Editing a minibinder against the bacterial UPF0102 protein F4212_12305

Here is our target, the bacterial UPF0102 protein F4212_12305: MGGVKQNIAKIGETFAADHLKAHGYEILVHNYRFQRGEIDLIAQHGNCIVFVEVKTRRSLKYGFPQHAVTKQKQRQISKIALAYLQTQDIIDTPCRFDVIAIHLSPQFDVLSLEQFENAFDFLPDPDMV

And here is the starting binder, a helical design of 63 residues: MSREAFRRAMRGQELLHMELLAKKMERRGMSEEAQRAVREALEEAYRRGDGEEYLRILRSFRR

The predicted pose of the binder on its target:
Amino acid sequence: MGGVKQNIAKIGETFAADHLKAHGYEILVHNYRFQRGEIDLIAQHGNCIVFVEVKTRRSLKYGFPQHAVTKQKQRQISKIALAYLQTQDIIDTPCRFDVIAIHLSPQFDVLSLEQFENAFDFLPDPDMV
Amino acid sequence: MSREAFRRAMRGQELLHMELLAKKMERRGMSEEAQRAVREALEEAYRRGDGEEYLRILRSFRR
Repeated sequence: MGGVKQNIAKIGETFAADHLKAHGYEILVHNYRFQRGEIDLIAQHGNCIVFVEVKTRRSLKYGFPQHAVTKQKQRQISKIALAYLQTQDIIDTPCRFDVIAIHLSPQFDVLSLEQFENAFDFLPDPDMV
Repeated sequence: MSREAFRRAMRGQELLHMELLAKKMERRGMSEEAQRAVREALEEAYRRGDGEEYLRILRSFRR
């Protein structure tokens, strides 16, 4: 039986996936894992592959921040995205990194869902310059 | 593709494409000189907003 934290995240990812499908995206992979991390959703929209980080919170007490992703997380997601593209032998397809921020009520109703397209750019390892 | 459409579609992606190309060129055993020529050609196409040439270069490594 999963913990409450795992349930909240899974519920949020489900809402995010449903949102994307309703807006013309195709979900390619849920929870793509590579080494020490994962990408929550990988989707396609037109000719673009979209790597999605889902941030889910259950509370009304605070305004949610800008949903910024730390540089460390950007680098981690970028590394995993590169691995995905290499594994799929994809080289000429536009890509972007999005964040979907979801705020749930204590009863798990969606109070807000915002998609931040191009939330950050690919961030390579420091020594790849 | 127009220069503006190219820049919008490929925003922030040149470094990603360079990383993908580097892997491909290593696998093909290309000389350092040939690899440099490809990187320079991709950089030039990106800088000019030449989407057709940029994609042509990438697609030449699709296999």

Let's look at the site. The target offers a nonpolar surface made of Leu82 and Leu85 on a helix, Cys95 on a strand, and Ile91, Pro94, Phe122 and Pro124 in loops, along with the acidic Asp89, Asp92 and Asp121. The binder meets it with helix 2, the end of helix 1 and the loop between them, while helix 4 and the tail reach target Asp92.

Every structure here is modelled, and every effect on binding is a computed judgment of that modelled interface, with nothing measured. Each variant is compared with the best design so far, which we call the parent.

Variant 1. We begin on binder helix 2, with Leu15 to Val and Leu16 to Arg. Predicted binding is far weaker. In the parent, Leu15 rests on target Phe122 and Pro124, and Leu16 sits among target Leu82, Leu85, Cys95 and Phe122. The variant cannot be placed reliably on the target. Burying a charge in that nonpolar pocket is a likely cause, though this pair cannot separate the edits.

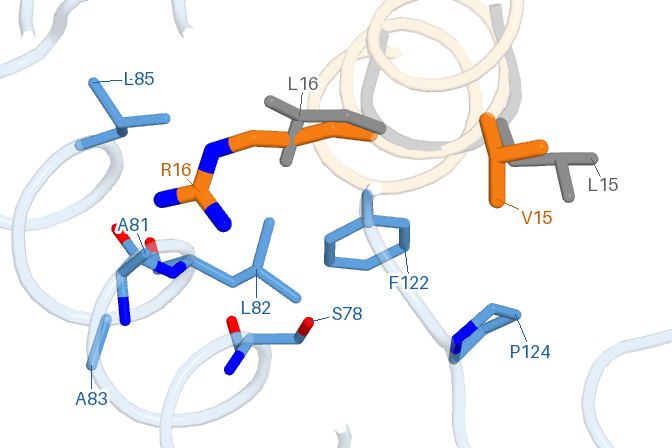
Binder Leu15 to Val and Leu16 to Arg overlaid on the parent, with old side chains gray, new ones orange, and target residues including Leu82, Leu85 and Phe122 blue. These views use one predicted model apiece and draw its polar contacts as dashes; only those that persist from model to model count as bonds in the text.

Variant 2. On the same helix, we change His17 to Tyr and Lys23 to Trp. The calculation favors the pair, and it becomes the parent. His17 only grazes target Ile91 and Thr93, whereas Tyr17 lies against Ile91 and hydrogen bonds to the target backbone at Thr93 and Cys95. Trp23 leans on target Gln86, which the lysine hardly reaches. Meanwhile, binder Gln13 shifts from target Pro94 and Cys95 to Phe97 and the Phe122 backbone, and binder Arg11 loses its salt bridge to target Asp121. The tyrosine's bonds plausibly help, but the gain belongs to the pair.

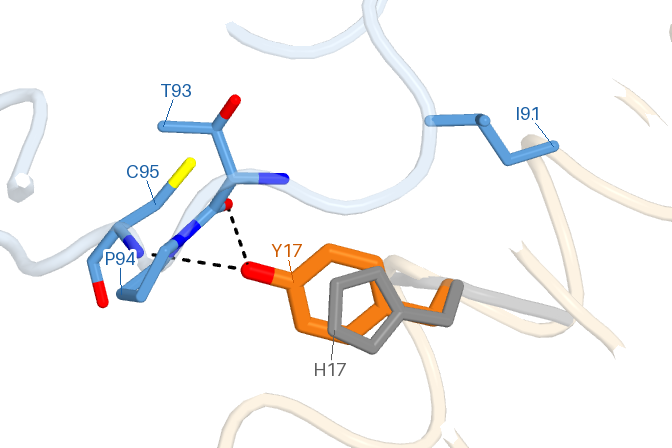
Binder His17 to Tyr, with target Ile91, Thr93, Pro94 and Cys95.

Variant 3. Leu20 to Val, also on helix 2, is predicted to weaken binding greatly. The leucine spans target Leu82, Leu85 and Ile91, and with valine no dependable complex emerges. Valine is still nonpolar, but it is shorter and less comfortable in a helix, so reach and shape probably matter here.

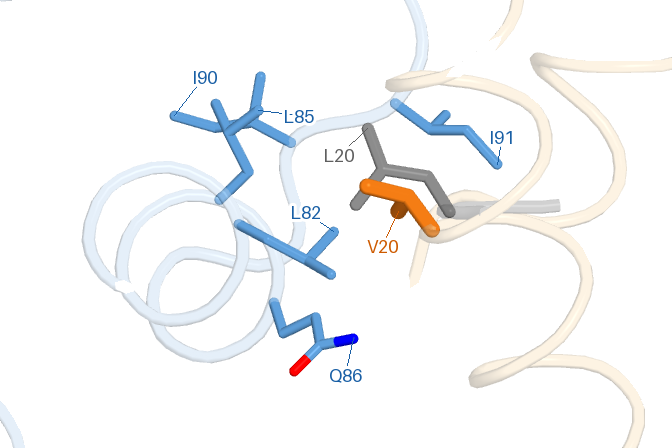
Binder Leu20 to Val, facing target Leu82, Leu85 and Ile91.

Variant 4. Next come Gly12 to Asn in the binder's loop and Leu16 to Met on helix 2. Together they are computed to be unfavorable. Where glycine makes little contact, Asn12 hydrogen bonds to target Asn118 and touches Asp121. Met16 retains target Leu85, Cys95 and Phe122 but loses Leu82. The cost may lie in a less well filled pocket, or in a loop that needs glycine's flexibility.

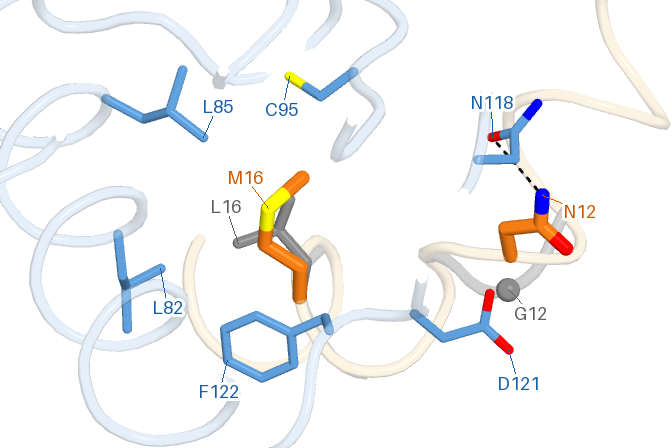
Binder Gly12 to Asn and Leu16 to Met, with target residues including Leu82, Asn118, Asp121 and Phe122.

Variant 5. With Arg11 to Gln in the loop and Glu19 to Leu on helix 2, predicted binding is about the same, and we keep the parent. Gln11 gives up the arginine's contact with target Asn118, while Leu19 lies against target Leu82 and Phe122 just as glutamate does. Perhaps the carbon stem of glutamate already supplies the useful packing.

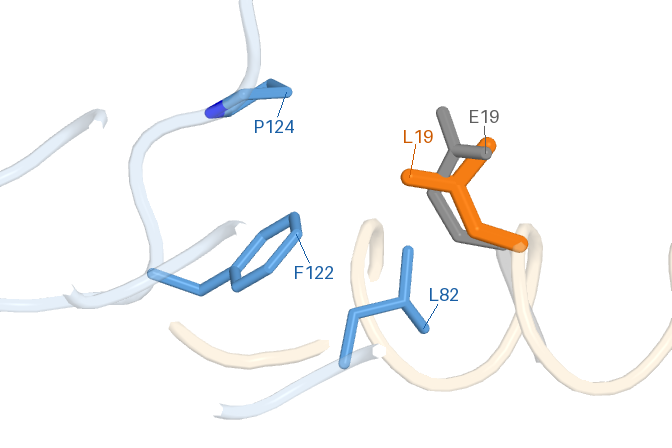
Binder Glu19 to Leu, beside target Leu82, Phe122 and Pro124.

Variant 6. Now we take Trp23 to His on helix 2 and Arg59 to His on helix 4. The calculation disfavors this variant. His23 still meets target Gln86. His59 stays against target Asp92, but a hydrogen bond replaces the salt bridge. Elsewhere, binder Tyr17 gains contact with target Asp92, and binder Gln13 leaves target Phe97. Histidine is mostly uncharged, so the missing charge pair is a reasonable suspect.

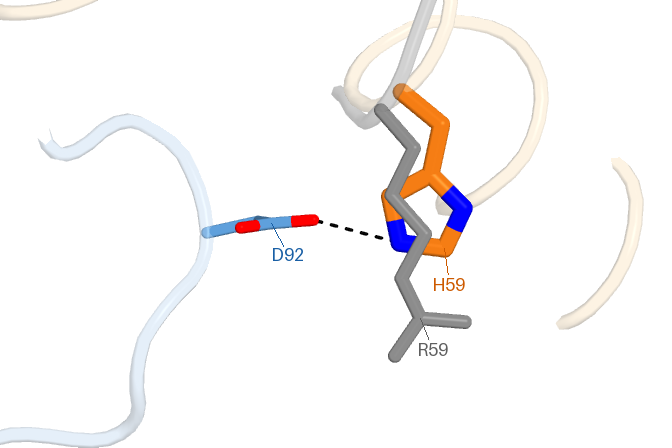
Binder Arg59 to His, next to target Asp92.

Variant 7. Gln13 to Asn shortens a loop side chain by one carbon. Predicted binding is stronger, and we carry the edit forward. Gln13 touches target Phe97 and hydrogen bonds to the backbone of target Phe122. Asn13 bonds to the target backbone at both Cys95 and Phe122, and rests against Phe122. The shorter amide seems to have the spacing to bridge these stretches of chain.

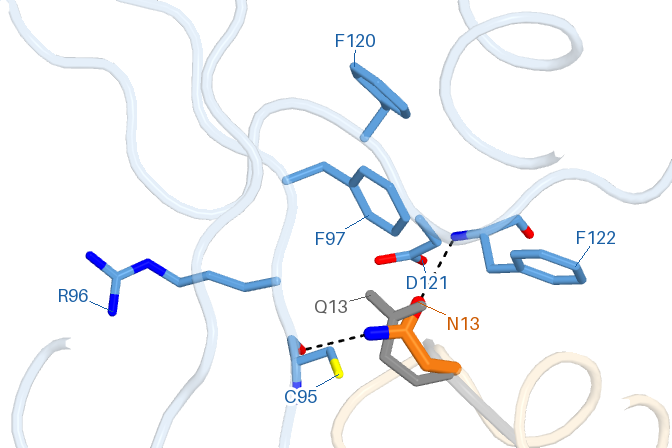
Binder Gln13 to Asn, among target residues including Cys95, Phe97 and Phe122.

Variant 8. Farther along helix 2, Arg28 to Met is computed to be unfavorable. Neither side chain makes lasting contact with the target, so the contacts do not explain this result.

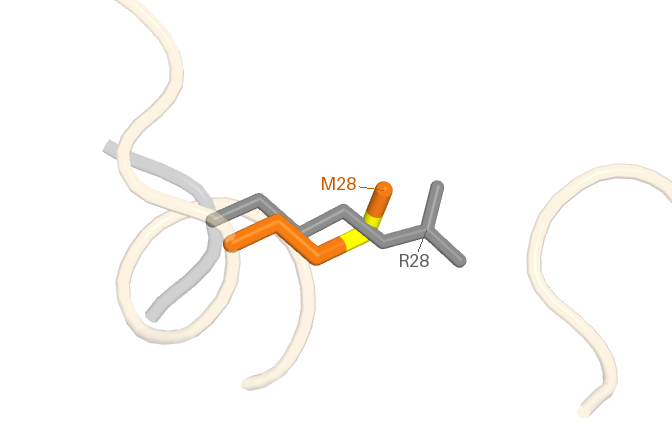
Binder Arg28 to Met, with no target residue near enough to draw.

Variant 9. Here we combine Gly12 to Asp in the loop with Arg62 to Lys in the tail. The pair is strongly disfavored by the calculation, which finds no convincing bound arrangement. In the parent, Gly12 brushes target Asp121 and Phe122, and Arg62 forms a salt bridge with target Asp92. Lysine preserves the charge, so I suspect the new acid near target Asp121, or the loss of glycine, but neither edit is isolated.

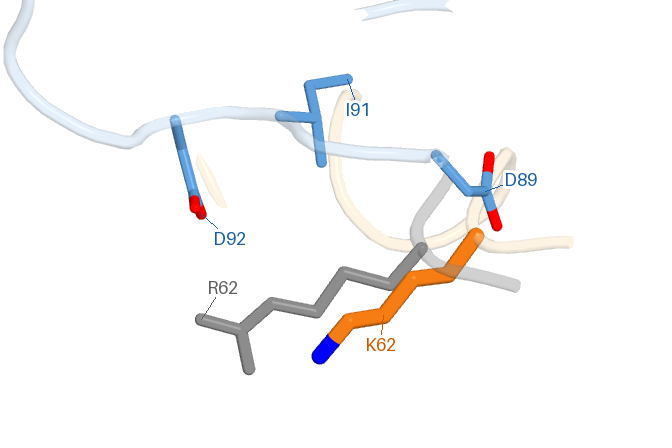
Binder Arg62 to Lys, with target Asp89, Ile91 and Asp92.

Variant 10. At the end of helix 1, Met10 to Arg is predicted to weaken binding. Methionine only skims target Asp92. Arginine reaches target Pro94, and binder Phe61 picks up target Ile91. However, binder Tyr17 loses its packing against target Ile91 and Thr93, and its hydrogen bond to the Thr93 backbone. That disturbance may outweigh the added contacts.

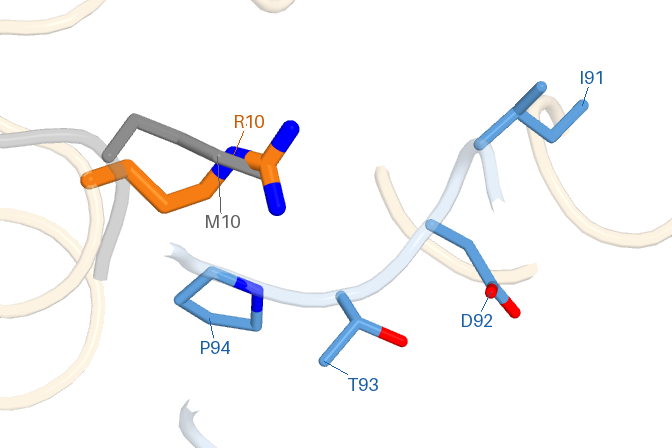
Binder Met10 to Arg, beside target Ile91, Asp92, Thr93 and Pro94.

Variant 11. At the same position we try Met10 to Tyr. Predicted binding is much stronger, and this is our new parent. In place of methionine's glancing contact, tyrosine lies against target Pro94 and hydrogen bonds to the backbone of target Asp92. Arginine reaches Pro94 too, so merely touching it is not enough. The likely advantage is a flat aromatic ring, well suited to proline, carrying a hydroxyl that can reach the backbone.

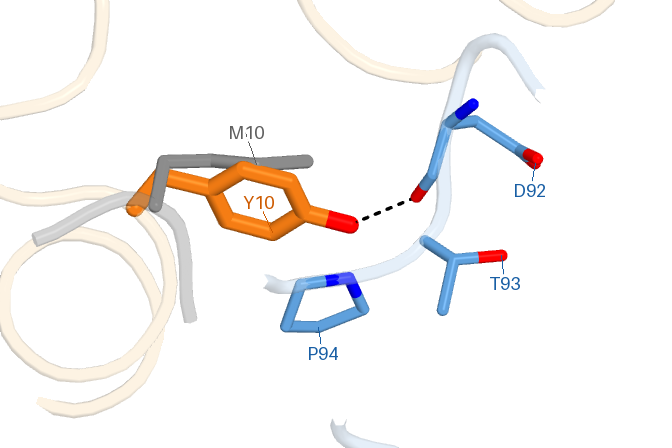
Binder Met10 to Tyr, with target Asp92, Thr93 and Pro94.

Variant 12. Back on helix 2, Leu15 to Gln is computed to be roughly neutral, so the parent stays. Glutamine covers target Phe122 and Pro124 as leucine does. This spot may be exposed enough for a polar tip to remain in water.

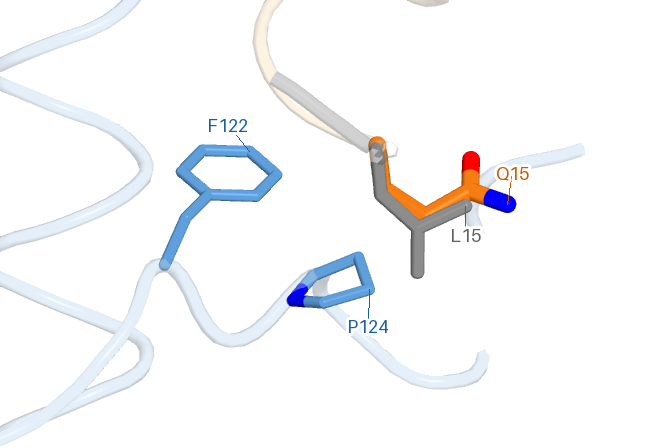
Binder Leu15 to Gln, against target Phe122 and Pro124.

Variant 13. Consider Asn13 to Asp in the loop with Tyr17 to Phe on helix 2. They are predicted to weaken binding sharply, and the binder's placement becomes uncertain. In the parent, Asn13 bonds to the target backbone at Cys95 and Phe122, and Tyr17 at Thr93 and Cys95. Both edits roughly preserve shape but remove a hydrogen bond donor, and aspartate adds a charge. That suggests the polar chemistry matters, without telling us which position matters more.

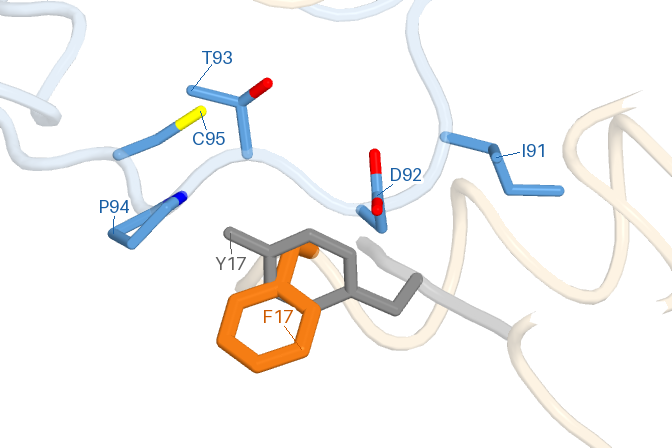
Binder Tyr17 to Phe overlaid on the parent, with target Ile91 through Cys95.

Variant 14. We pair Arg11 to His in the loop with Glu19 to Leu on helix 2. The calculation has no clear preference, and neither edit is kept. Arg11 has no persistent target contact in this parent, and histidine only grazes target Asp121. Leu19 keeps target Leu82 and Phe122 and adds Met128, with no evident benefit.

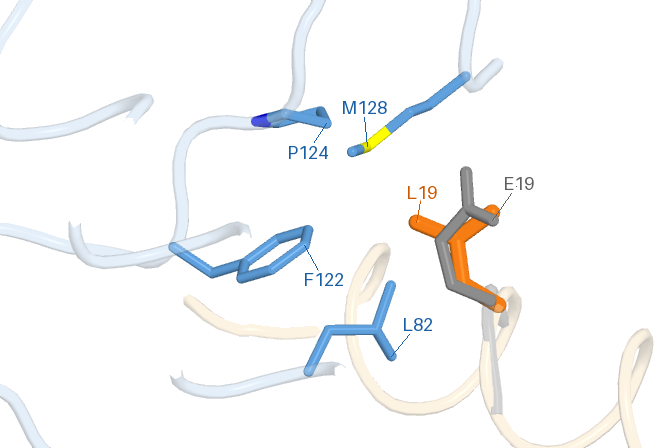
Binder Glu19 to Leu, with target Leu82, Phe122, Pro124 and Met128.

Variant 15. Trp23 to Ser, on helix 2, leaves predicted binding essentially unchanged, and the parent stands. Tryptophan rests on target Gln86 and serine scarcely reaches it, so that contact appears dispensable. Looking back, this points toward Tyr17 for the gain in variant 2 and His59 for the loss in variant 6, although the parents differ.

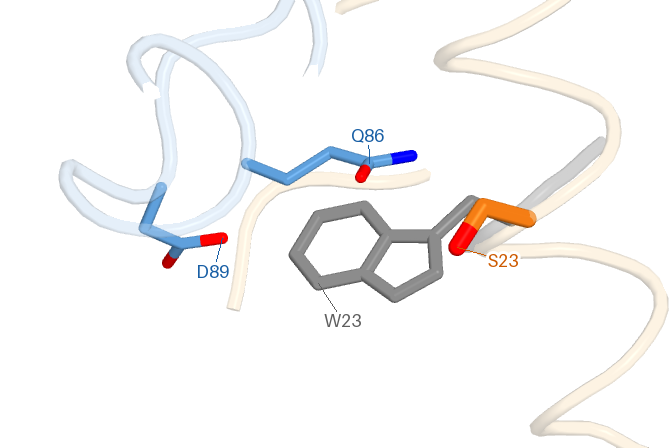
Binder Trp23 to Ser, near target Gln86 and Asp89.

Variant 16. Asn13 to Ile in the loop and Arg62 to Asp in the tail are computed to be highly unfavorable together. No trustworthy complex is predicted. Isoleucine's side chain cannot replace the asparagine's bonds to the backbone of target Cys95 and Phe122, and aspartate puts a like charge where arginine pairs with target Asp92. Either could account for the loss.

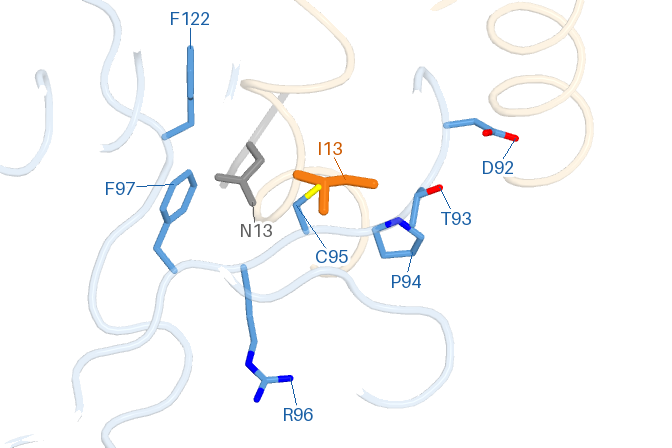
Binder Asn13 to Ile overlaid on the parent, with target residues including Cys95, Phe97 and Phe122.

Variant 17. We now make Leu15 to Val by itself. Predicted binding holds about level, and we retain the parent. Valine keeps the leucine's contacts with target Phe122 and Pro124. This tolerance supports the inference that arginine at binder position 16 is the trouble in variant 1.

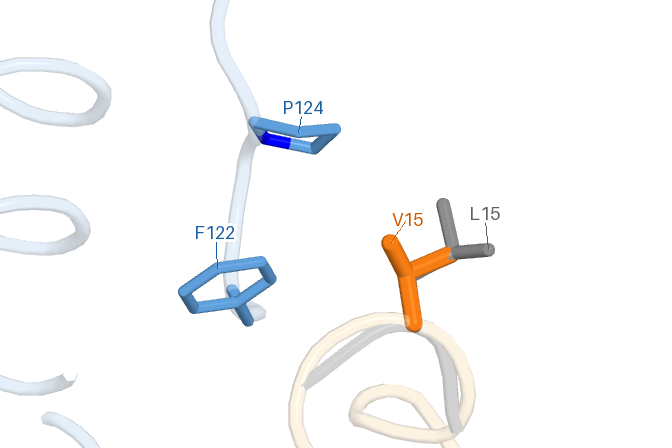
Binder Leu15 to Val, beside target Phe122 and Pro124.

Variant 18. One residue along the helix, Leu16 to Glu is heavily disfavored by the calculation. The leucine nestles among target Leu82, Leu85, Cys95 and Phe122, while the glutamate variant finds no well defined place on the target. Taking a charged group out of water and into this pocket is probably too costly, whatever its sign.

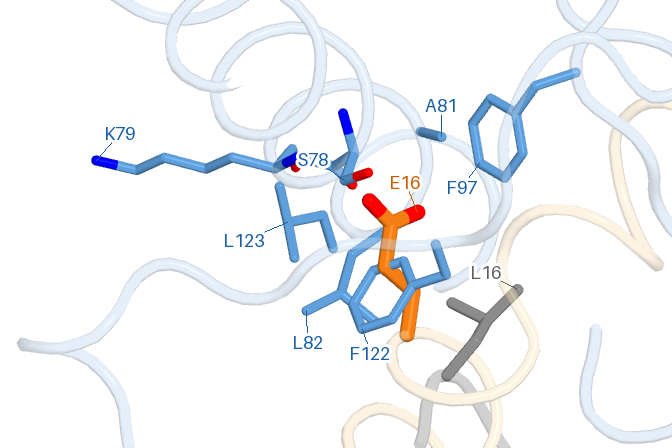
Binder Leu16 to Glu overlaid on the parent, with target residues including Leu82, Phe97 and Phe122.

The best design overall is variant 11, whose predicted binding is far stronger than that of the start and whose interface is modelled with confidence. It carries Met10 to Tyr, Gln13 to Asn, His17 to Tyr and Lys23 to Trp.

Here is its sequence: MSREAFRRAYRGNELLYMELLAWKMERRGMSEEAQRAVREALEEAYRRGDGEEYLRILRSFRR

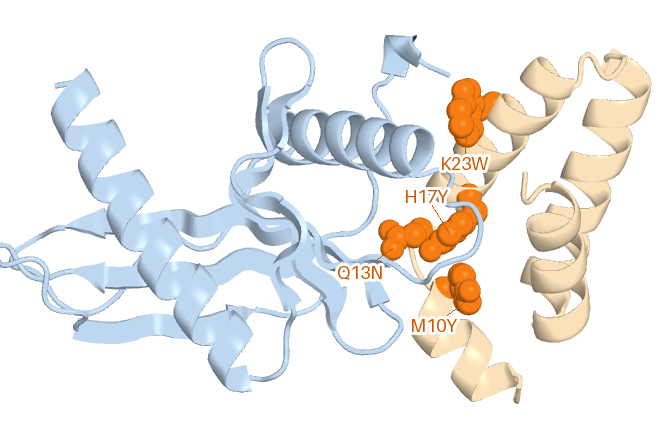
The whole final complex, with the target pale blue, the binder pale orange, and side chains that differ from the start as orange spheres.

So what does this target want? The predictions favor a nonpolar core, with binder Leu16 and Leu20 covering target Leu82, Leu85, Ile91, Cys95 and Phe122. Beside that core, they favor side chains that hydrogen bond to the target's backbone: binder Tyr10 to target Asp92, with its ring on Pro94; binder Asn13 to target Cys95 and Phe122; and binder Tyr17 to target Thr93 and Cys95. They also appear to favor binder Arg59 and Arg62 opposite target Asp92, though that evidence comes from paired edits. Binder Lys24 pairs with target Asp89 in the model but is untested.

Binder positions 11, 15, 19 and 23 look tolerant, so there is room for variety there. What the predictions advise against is a charge at binder position 16, shortening Leu20 to valine, arginine at 10, stripping the hydrogen bond donors from 13 and 17 together and, for unclear reasons, methionine at 28. Keeping binder Gly12 is also prudent, since both paired variants that replace it are computed to be unfavorable.